# Designing a minibinder for bacterial [ribosomal protein bS18]-alanine N-acetyltransferase

Target sequence: MLIRTAIEDDLSKITLIEKRVFRFPWSTNQIKWELRSQHIALNYVMLLDDNIIGYIFTHTIDKEVQILNFAIDTPYQHKGYGEEFFSYFLDQFDEDISIILEVRKSNFSAINLYLKFGFSELGIREKYYSDGEDALVMKRKLLAHGLV

Starting binder: MSRFGRYALRQAEKKFNADLELVDIKADFNPEKRMRVYVVRFRDKKTGEIKILIFEVGPPSEAGHAI

In silico complex, binder last:
């Protein structure tokens, strides 16, 4: 198992997974824009046996990190890979930051993962999703020395 | 100051024709456009007045989580 920063050449494999795992996937152009946006984006892929099985897209602005898209490919879901990937991602920060995300209220699996990693429910964005579902806003402060 | 913070400051100084300092950046969401926005506050160094610019970053998208 290997986790590395995402690169532009990952576009086609990420796009295929995105279409497999989401009802409303990001477009190829959106993924490409994020892979090129090195001044704001910090993106990772997870590989198993040289195959991309997951990715995380984020923006970093000052001391705030926005998680934009976090996916594990369908055959590997619910097997602990997401937890392993997210643990690695959090370990990459060496200064105090806040991490914020929006997640579907109905996405109990993702919500439970974020609660396990110390995220708290901050509020709701009404009708955030294109199908009218609300988003739960979740946030965690991450301290460089592990103190809260 | 982050790379985005420096870019935002340059844009604000040009737009407002003022010498500014960065106060903070807040991530937000425009529900009508379905776009992430970054609300950046600046202080005018001469007057103390707060100036605000809103940056729409990237194409419209919605947050996805599948784990």
């Amino acid at each position: 198992m290997l986790i590395r920063t995402a690169i532009e050449d990952d576009l086609s494999k990420i796009t295929l997974i995105e279409k497999r795992v989401f009802r409303f996937p990001w477009s190829t152009n959106q993924i490409k824009w994020e892979l090129r946006s090195q001044h704001i984006a910090l993106n990772y892929v997870m590989l198993l046996d040289d195959n991309i099985i997951g990715y995380i897209f984020t923006h970093t602005i000052d001391k705030e990190v926005q998680i934009l898209n976090f996916a594990i490919d369908t055959p590997y879901q619910h097997k602990g890979y997401g937890e392993e990937f997210f643990s690695y991602f959090l370990d990459q920060f060496d200064e105090d930051i806040s991490i914020i995300l929006e997640v579907r209220k109905s996405n109990f699996s993702a919500i439970n993962l974020y609660l396990k990693f110390g995220f708290s429910e901050l509020g709701i964005r009404e009708k955030y999703y294109s199908d009218g579902e609300d988003a739960l806003v979740m946030k965690r402060k991450l301290l460089a020395h592990g103190l809260v | 100051m982050s790379r985005f913070g420096r870019y935002a400051l340059r844009q604000a100084e040009k737009k407002f024709n003022a010498d500014l300092e960065l106060v903070d950046i807040k991530a937000d969401f425009n529900p009508e456009k379905r776009m992430r926005v970054y609300v950046v506050r600046f202080r005018d160094k001469k007057t103390g007045e707060i100036k605000i610019l809103i940056f729409e970053v990237g194409p419209p998208s919605e947050a996805g989580h599948a784990i």

Nothing here is measured in an assay; all structures and effects on binding are a model's predictions.

## Trial 1: S2->Y + F4->L + A27->R + V57->I

Problem: Binder S2 rests against target D62, and helical F4 against target I61. On the binder's strands, A27 grazes target E64 and Q66, while V57 meets target W33, I40 and H59. Identify the predicted impact of these substitutions on binding strength.

Solution: Predicted binding strength decreases. The model cannot place this variant reliably, so contacts offer no explanation. The starting binder remains the running best.

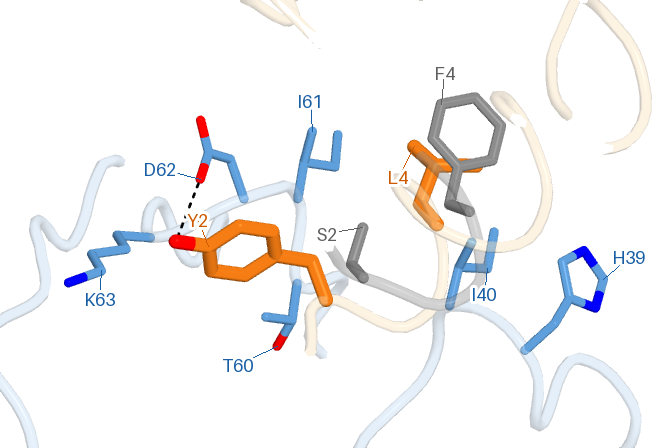
Binder F4->L and S2->Y near target H39, I40, I61 and D62, with old side chains gray, new ones orange and target residues blue. Only one of the repeated predictions is pictured each time, with dashes for its possible hydrogen bonds; the text goes by what most predictions agree on, which may be fewer bonds.

## Trial 2: Y38->N + G58->A + E62->R + I67->P

Problem: Binder Y38 lies against target I40 and I61 and hydrogen-bonds to H59; binder G58 brushes target W33. In the binder's tail, E62 hydrogen-bonds to target W26 and S130, and I67 nestles among target F70, I72, A110 and L113. Is any binding benefit expected?

Solution: None; the set is a large predicted liability and is dropped. No dependable pose emerges. Losing an aromatic ring, reversing a charge or removing a backbone NH with proline could each contribute.

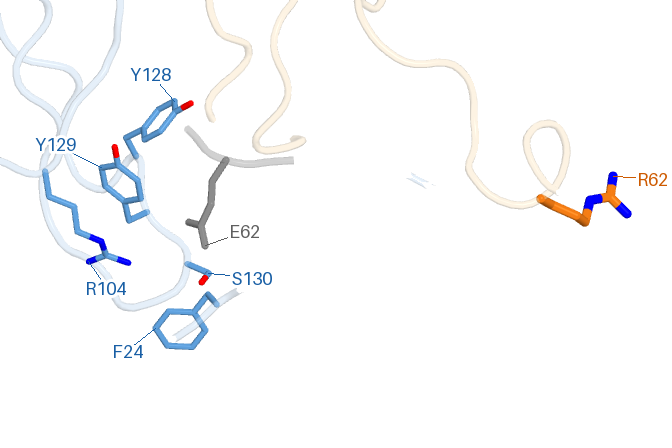
Binder E62->R, overlaid on the earlier pose, near target R104, Y129 and S130.

## Trial 3: A27->Q + E62->L + A63->L + I67->L

Problem: Binder A27 is peripheral, E62 makes polar contacts, and I67 occupies a hydrophobic pocket. Binder A63 sits against target E102 and Y128. What would you expect these substitutions to do to binding, if anything?

Solution: Probably weaken it, so the running best stays. The variant's placement is uncertain. Leucine cannot reproduce glutamate's side-chain hydrogen bonding, but that is only one possible cause.

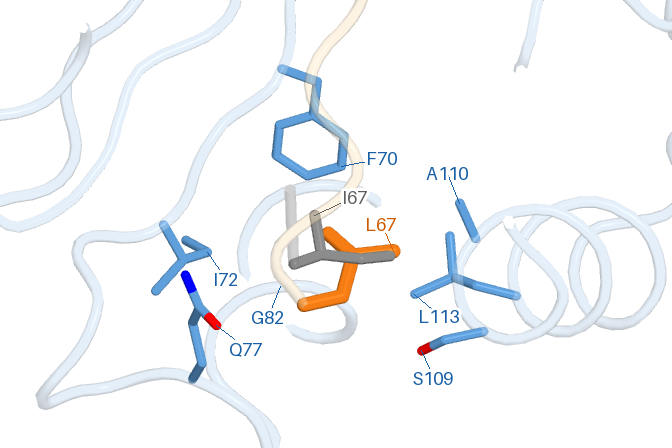
Binder I67->L near target F70, I72, A110 and L113.

## Trial 4: F4->Y

Problem: F4, in the binder's helix, leans on target I61. Is the F4->Y variant predicted to bind more tightly than the running best?

Solution: No, predicted binding is essentially unchanged, and F4 stays. Tyrosine touches target H39 and I40 as well as I61, but its hydroxyl gains no hydrogen bond to the target. Either ring seems adequate here.

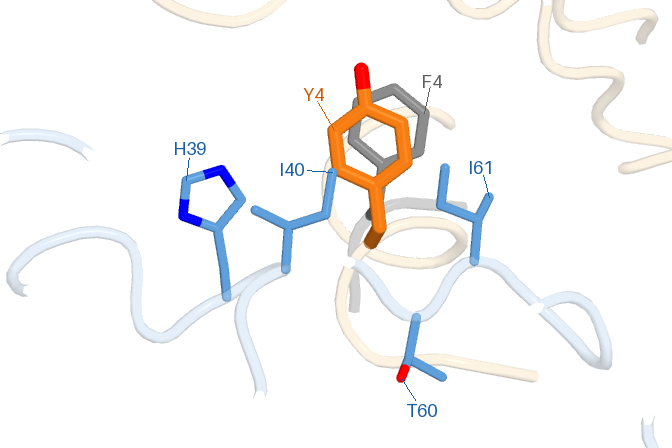
Binder F4->Y beside target H39, I40 and I61.

## Trial 5: R34->H

Problem: R34, on the binder's second strand, lies against target loop residue S130. Does R34->H hurt predicted binding?

Solution: No, it helps greatly in the model, and this variant becomes the running best. Histidine still touches target S130 and adds a hydrogen bond to the backbone of target Y128. The pose shifts: binder P60 reaches target Y128 and binder S61 bonds to target N69, while binder P59 leaves target W33. The compact ring may suit this loop better than a long, charged arginine, though the gain could also come from the reseated tail.

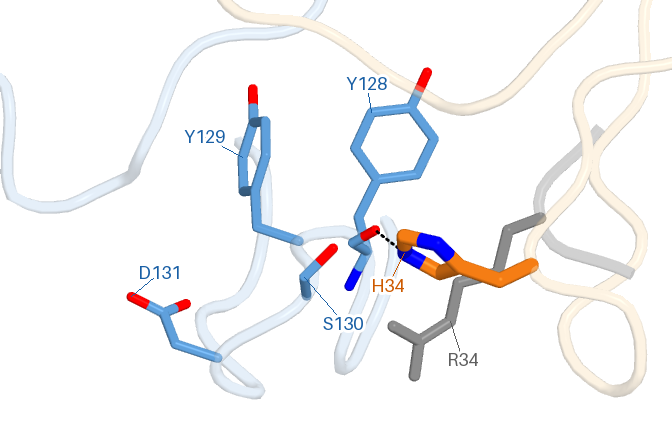
Binder R34->H beside target Y128, Y129 and S130.

## Trial 6: V57->M + E62->Q + A63->V + H65->E

Problem: In the shifted pose, binder V57 bonds through its backbone to target Q30, and binder E62 forms a salt bridge with target R104. Binder A63 touches target L101 and Y114; binder H65 touches target V21 and F22. How do these substitutions affect predicted binding strength?

Solution: Predicted strength increases, and all are carried forward. Binder M57 reaches target W33, and binder Q62 hydrogen-bonds to target E18. Binder V63 fits among target F70, V103, A110 and Y114, while binder E65 forms salt bridges with target R23 and R104. Fuller hydrophobic packing and better charge matching are plausible reasons, but this trial cannot apportion the credit.

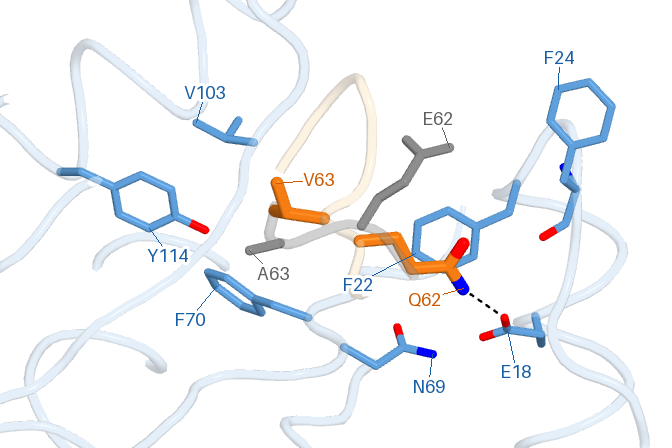
Binder E62->Q and A63->V among target E18, F22, F70, V103 and Y114.

## Trial 7: Y38->D + Q62->V + V63->N + I67->F

Problem: Binder Y38 covers target I40, H59 and I61, and binder Q62 bonds to target E18. Binder V63 and I67 both contact target F70 and A110. Does the model find any benefit in these substitutions?

Solution: None. Predicted binding is far weaker, and the set is discarded. Without a trustworthy pose, one can only suspect that polar aspartate and asparagine suit these largely hydrophobic sites poorly.

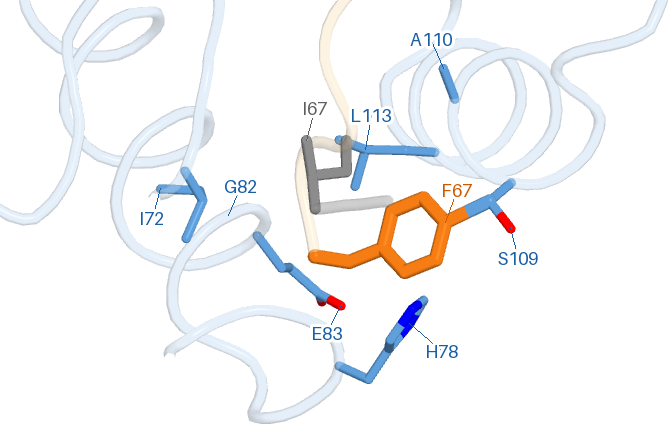
Binder I67->F near target I72, A110 and L113.

## Trial 8: I67->V

Problem: The binder's terminal I67 contacts target F70, I72, A110 and L113, with a backbone bond to G82. What would you expect from I67->V?

Solution: Probably weaker binding, so I67 stays. Valine touches target S109 and L113 but loses F70, I72 and A110, and its backbone bonds to target H78 instead. One carbon shorter, it apparently cannot fill the pocket as isoleucine does.

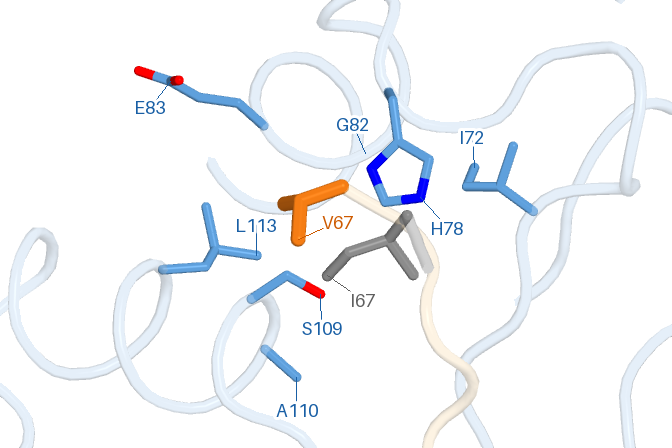
Binder I67->V near target I72, H78, S109 and L113.

## Trial 9: D28->K + M57->V + Q62->E + I67->V

Problem: Binder strand residue D28 forms a salt bridge with target R125. Binder M57 touches target W33, binder Q62 bonds to target E18, and binder I67 fills its pocket. Does this variant bind more tightly in the model?

Solution: No; modelled binding is weaker, and the running best stands. Binder K28 finds no stable partner, V57 loses target W33, and binder E62 lacks the bond to target E18. Lysine may be repelled by target R125, but I67->V is unfavorable alone, so the other substitutions' costs are unknown.

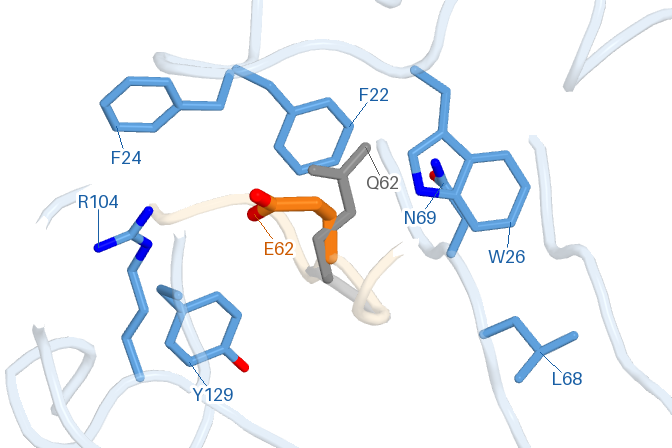
Binder Q62->E near target F22, L68 and Y129.

## Trial 10: R3->E + Q62->T + V63->A + I67->E

Problem: R3, in the binder's helix, touches target H39 and bonds to the backbone of target Q38. Binder Q62 reaches target E18, while binder V63 and I67 supply hydrophobic packing. Do these substitutions hurt predicted binding?

Solution: Yes, severely in the model, and none is kept. Binder E3 hydrogen-bonds to target H39, but binder T62 misses target E18. Binder A63 loses target F70, V103 and A110, and binder E67 has only a backbone bond to target H78. The lost hydrophobic packing probably contributes.

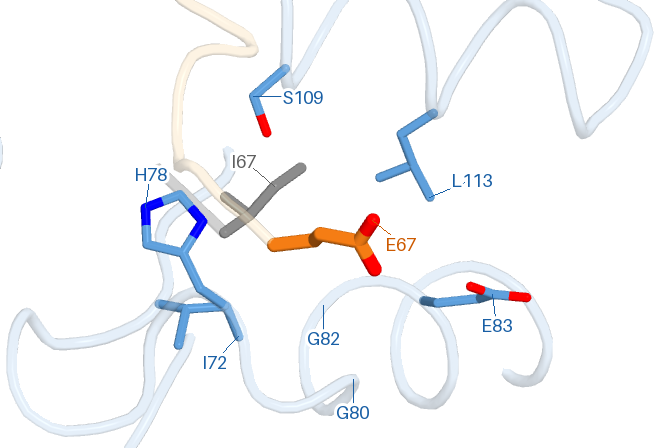
Binder I67->E near target I72, H78 and L113.

## Trial 11: Q62->K

Problem: Binder Q62 hydrogen-bonds to target E18, touches F22 and N69, and pairs its backbone with target L68 and F70. Identify the predicted impact of Q62->K.

Solution: Predicted binding strength decreases, and Q62 stays. Lysine keeps the backbone pairing but forms no salt bridge with target E18. It lies along target F22, F24 and W26, bonding to the F24 backbone. Glutamine's neutral amide seems the better fit, so a nearby acid is no guarantee that a positive charge will help.

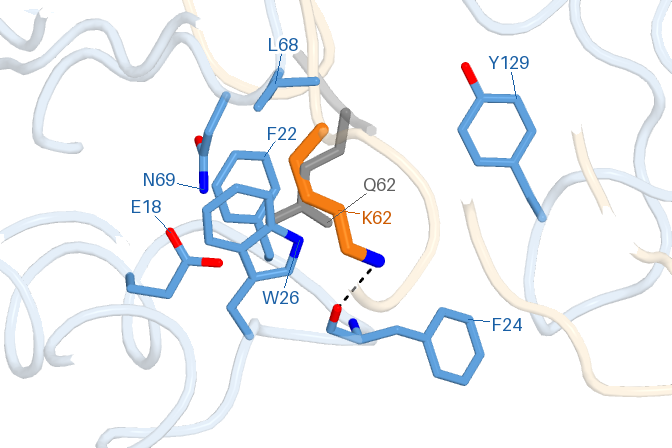
Binder Q62->K among target E18, F22, F24 and W26.

## Trial 12: S61->T + Q62->M + G64->M + A66->N

Problem: In the binder's tail, S61 hydrogen-bonds to target E102, Y128 and Y129, and Q62 to target E18. Binder G64 bonds through its backbone to target F70 and N107; binder A66 touches target Q77 and H78. Is any binding benefit predicted?

Solution: None; the model finds a major liability, and the set is dropped. Binder T61 loses its bond to target Y129, binder M62 loses target E18, and binder N66 loses target Q77. Binder M64 gains packing on target F70, A71 and I72, yet binder V63 and I67 each give up some of theirs. Added bulk may displace the neighbors.

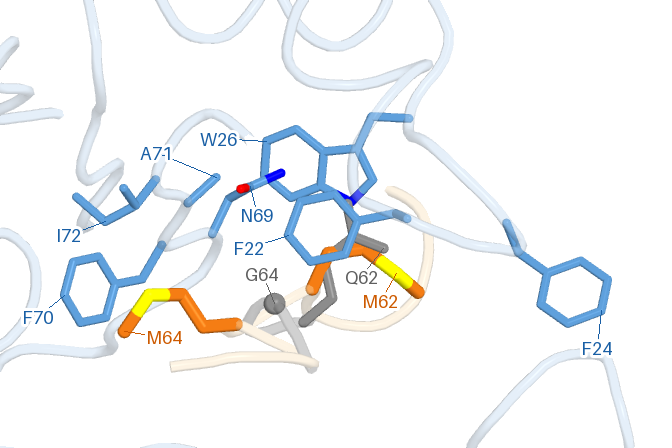
Binder Q62->M and G64->M near target F22, F70, A71 and I72.

## Trial 13: V63->F

Problem: Binder V63 sits among target F70, V103, A110 and Y114, with a backbone bond to N107. What would you expect V63->F to do to binding?

Solution: Probably weaken it, so V63 stays. Phenylalanine keeps target F70 and Y114 and reaches target I67, L101 and E102, but loses V103, A110 and the N107 bond. Binder S61 and Q62 also lose contacts, suggesting that the ring is too large to fit without disturbing the tail.

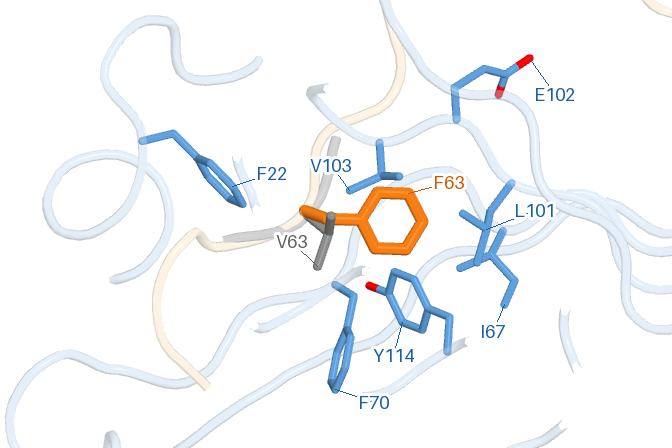
Binder V63->F among target F70, L101, V103 and Y114.

## Trial 14: R36->T + P59->L + S61->T + E65->N

Problem: Binder strand residue R36 forms a salt bridge with target E34, and binder P59 rests on target W26 and Q30. Binder S61 bonds to target E102 and Y128; binder E65 pairs with target R23 and R104. Is this variant predicted to bind more tightly?

Solution: No; predicted binding is much weaker, and the running best holds. The pose shifts, with binder T36 only grazing target Q66 and binder L59 leaving target W26. Binder T61 moves to target W26, and binder N65 to target E102 and Y114. The salt bridges of binder positions 28, 36 and 65 disappear, which may outweigh the new contacts.

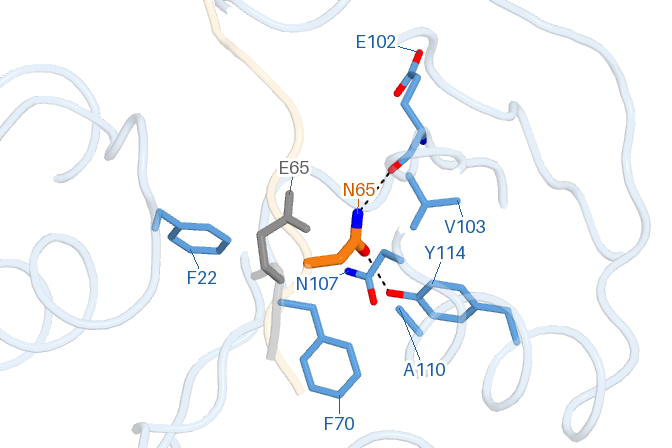
Binder E65->N near target E102, V103 and Y114, with the old binder overlaid on the new pose.

## Trial 15: S61->E + Q62->L + V63->M + I67->N

Problem: Binder S61 and Q62 bond to target E102 and E18, respectively, while binder V63 and I67 flank target F70. Do these substitutions hurt predicted binding?

Solution: Yes, the predicted loss is large, and none is retained. The model settles on no reliable pose. Glutamate beside target E102 and asparagine in a hydrophobic pocket are plausible but unconfirmed causes.

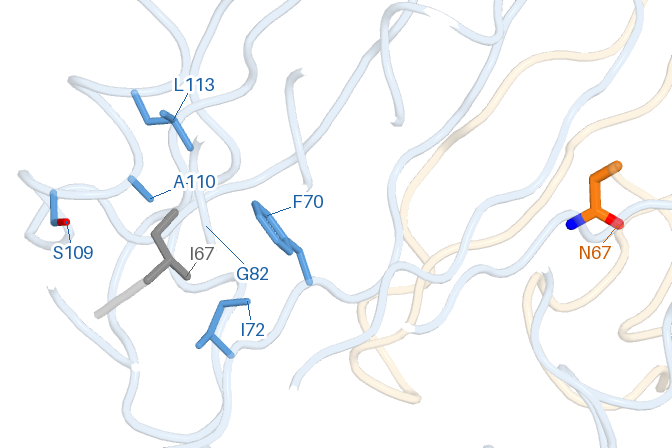
Binder I67->N, overlaid on the earlier pose, near target F70, I72 and L113.

## Trial 16: Q62->E + V63->A + E65->Y + I67->V

Problem: Binder Q62 bonds to target E18, binder E65 pairs with target R23 and R104, and binder V63 and I67 pack against target F70 and A110. What is the predicted impact on binding strength?

Solution: It decreases in the model, and the set is dropped. Binder E62 forms a salt bridge with target R104, but binder Y65 and V67 only skim the surface, and binder A63 loses target F70 and A110. The new bridge apparently cannot offset these losses.

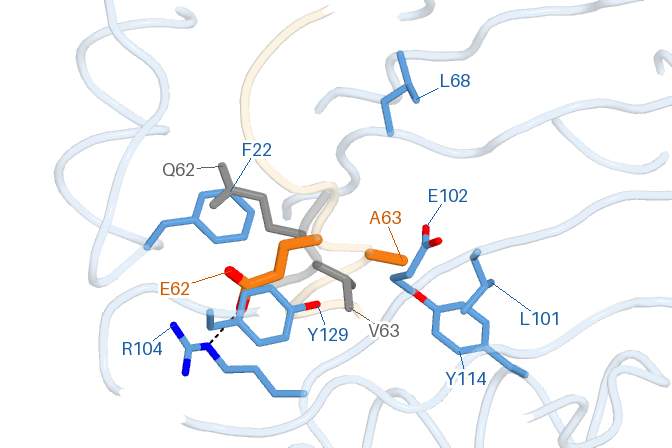
Binder Q62->E and V63->A near target F22, L101, R104 and Y114.

## What this target wants from a binder

The overall best is the trial 6 design, carrying R34->H + V57->M + E62->Q + A63->V + H65->E. It has a confidently modelled interface and is predicted to bind far better than the starting binder.

Final sequence: MSRFGRYALRQAEKKFNADLELVDIKADFNPEKHMRVYVVRFRDKKTGEIKILIFEMGPPSQVGEAI

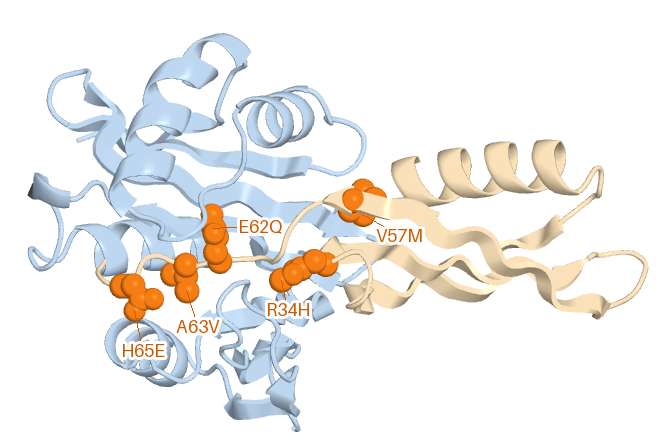
The final complex, with the target pale blue, the binder pale orange and side chains that differ from the start as orange spheres.

Single substitutions give the clearest guidance. The predictions favor histidine over arginine at binder position 34, beside the target's Y128 loop. In the tail, they favor glutamine over lysine at 62, valine over phenylalanine at 63, and isoleucine over valine at 67, with the latter pair of positions filling hydrophobic space around target F70 and A110. Either phenylalanine or tyrosine serves at binder position 4.

Other preferences rest on grouped substitutions and are less certain. The favored binder has acids at 28 and 65 facing target arginines, R36 facing target E34, aromatic Y38 over target I40 and I61, and M57 against target W33. Small S61 and G64 accompany the tail's backbone hydrogen bonding.

The predictions argue against overfilling or underfilling the hydrophobic pockets and, more tentatively, against putting polar groups in them or breaking the salt bridges. Extra contacts at one position are not enough if its neighbors lose theirs.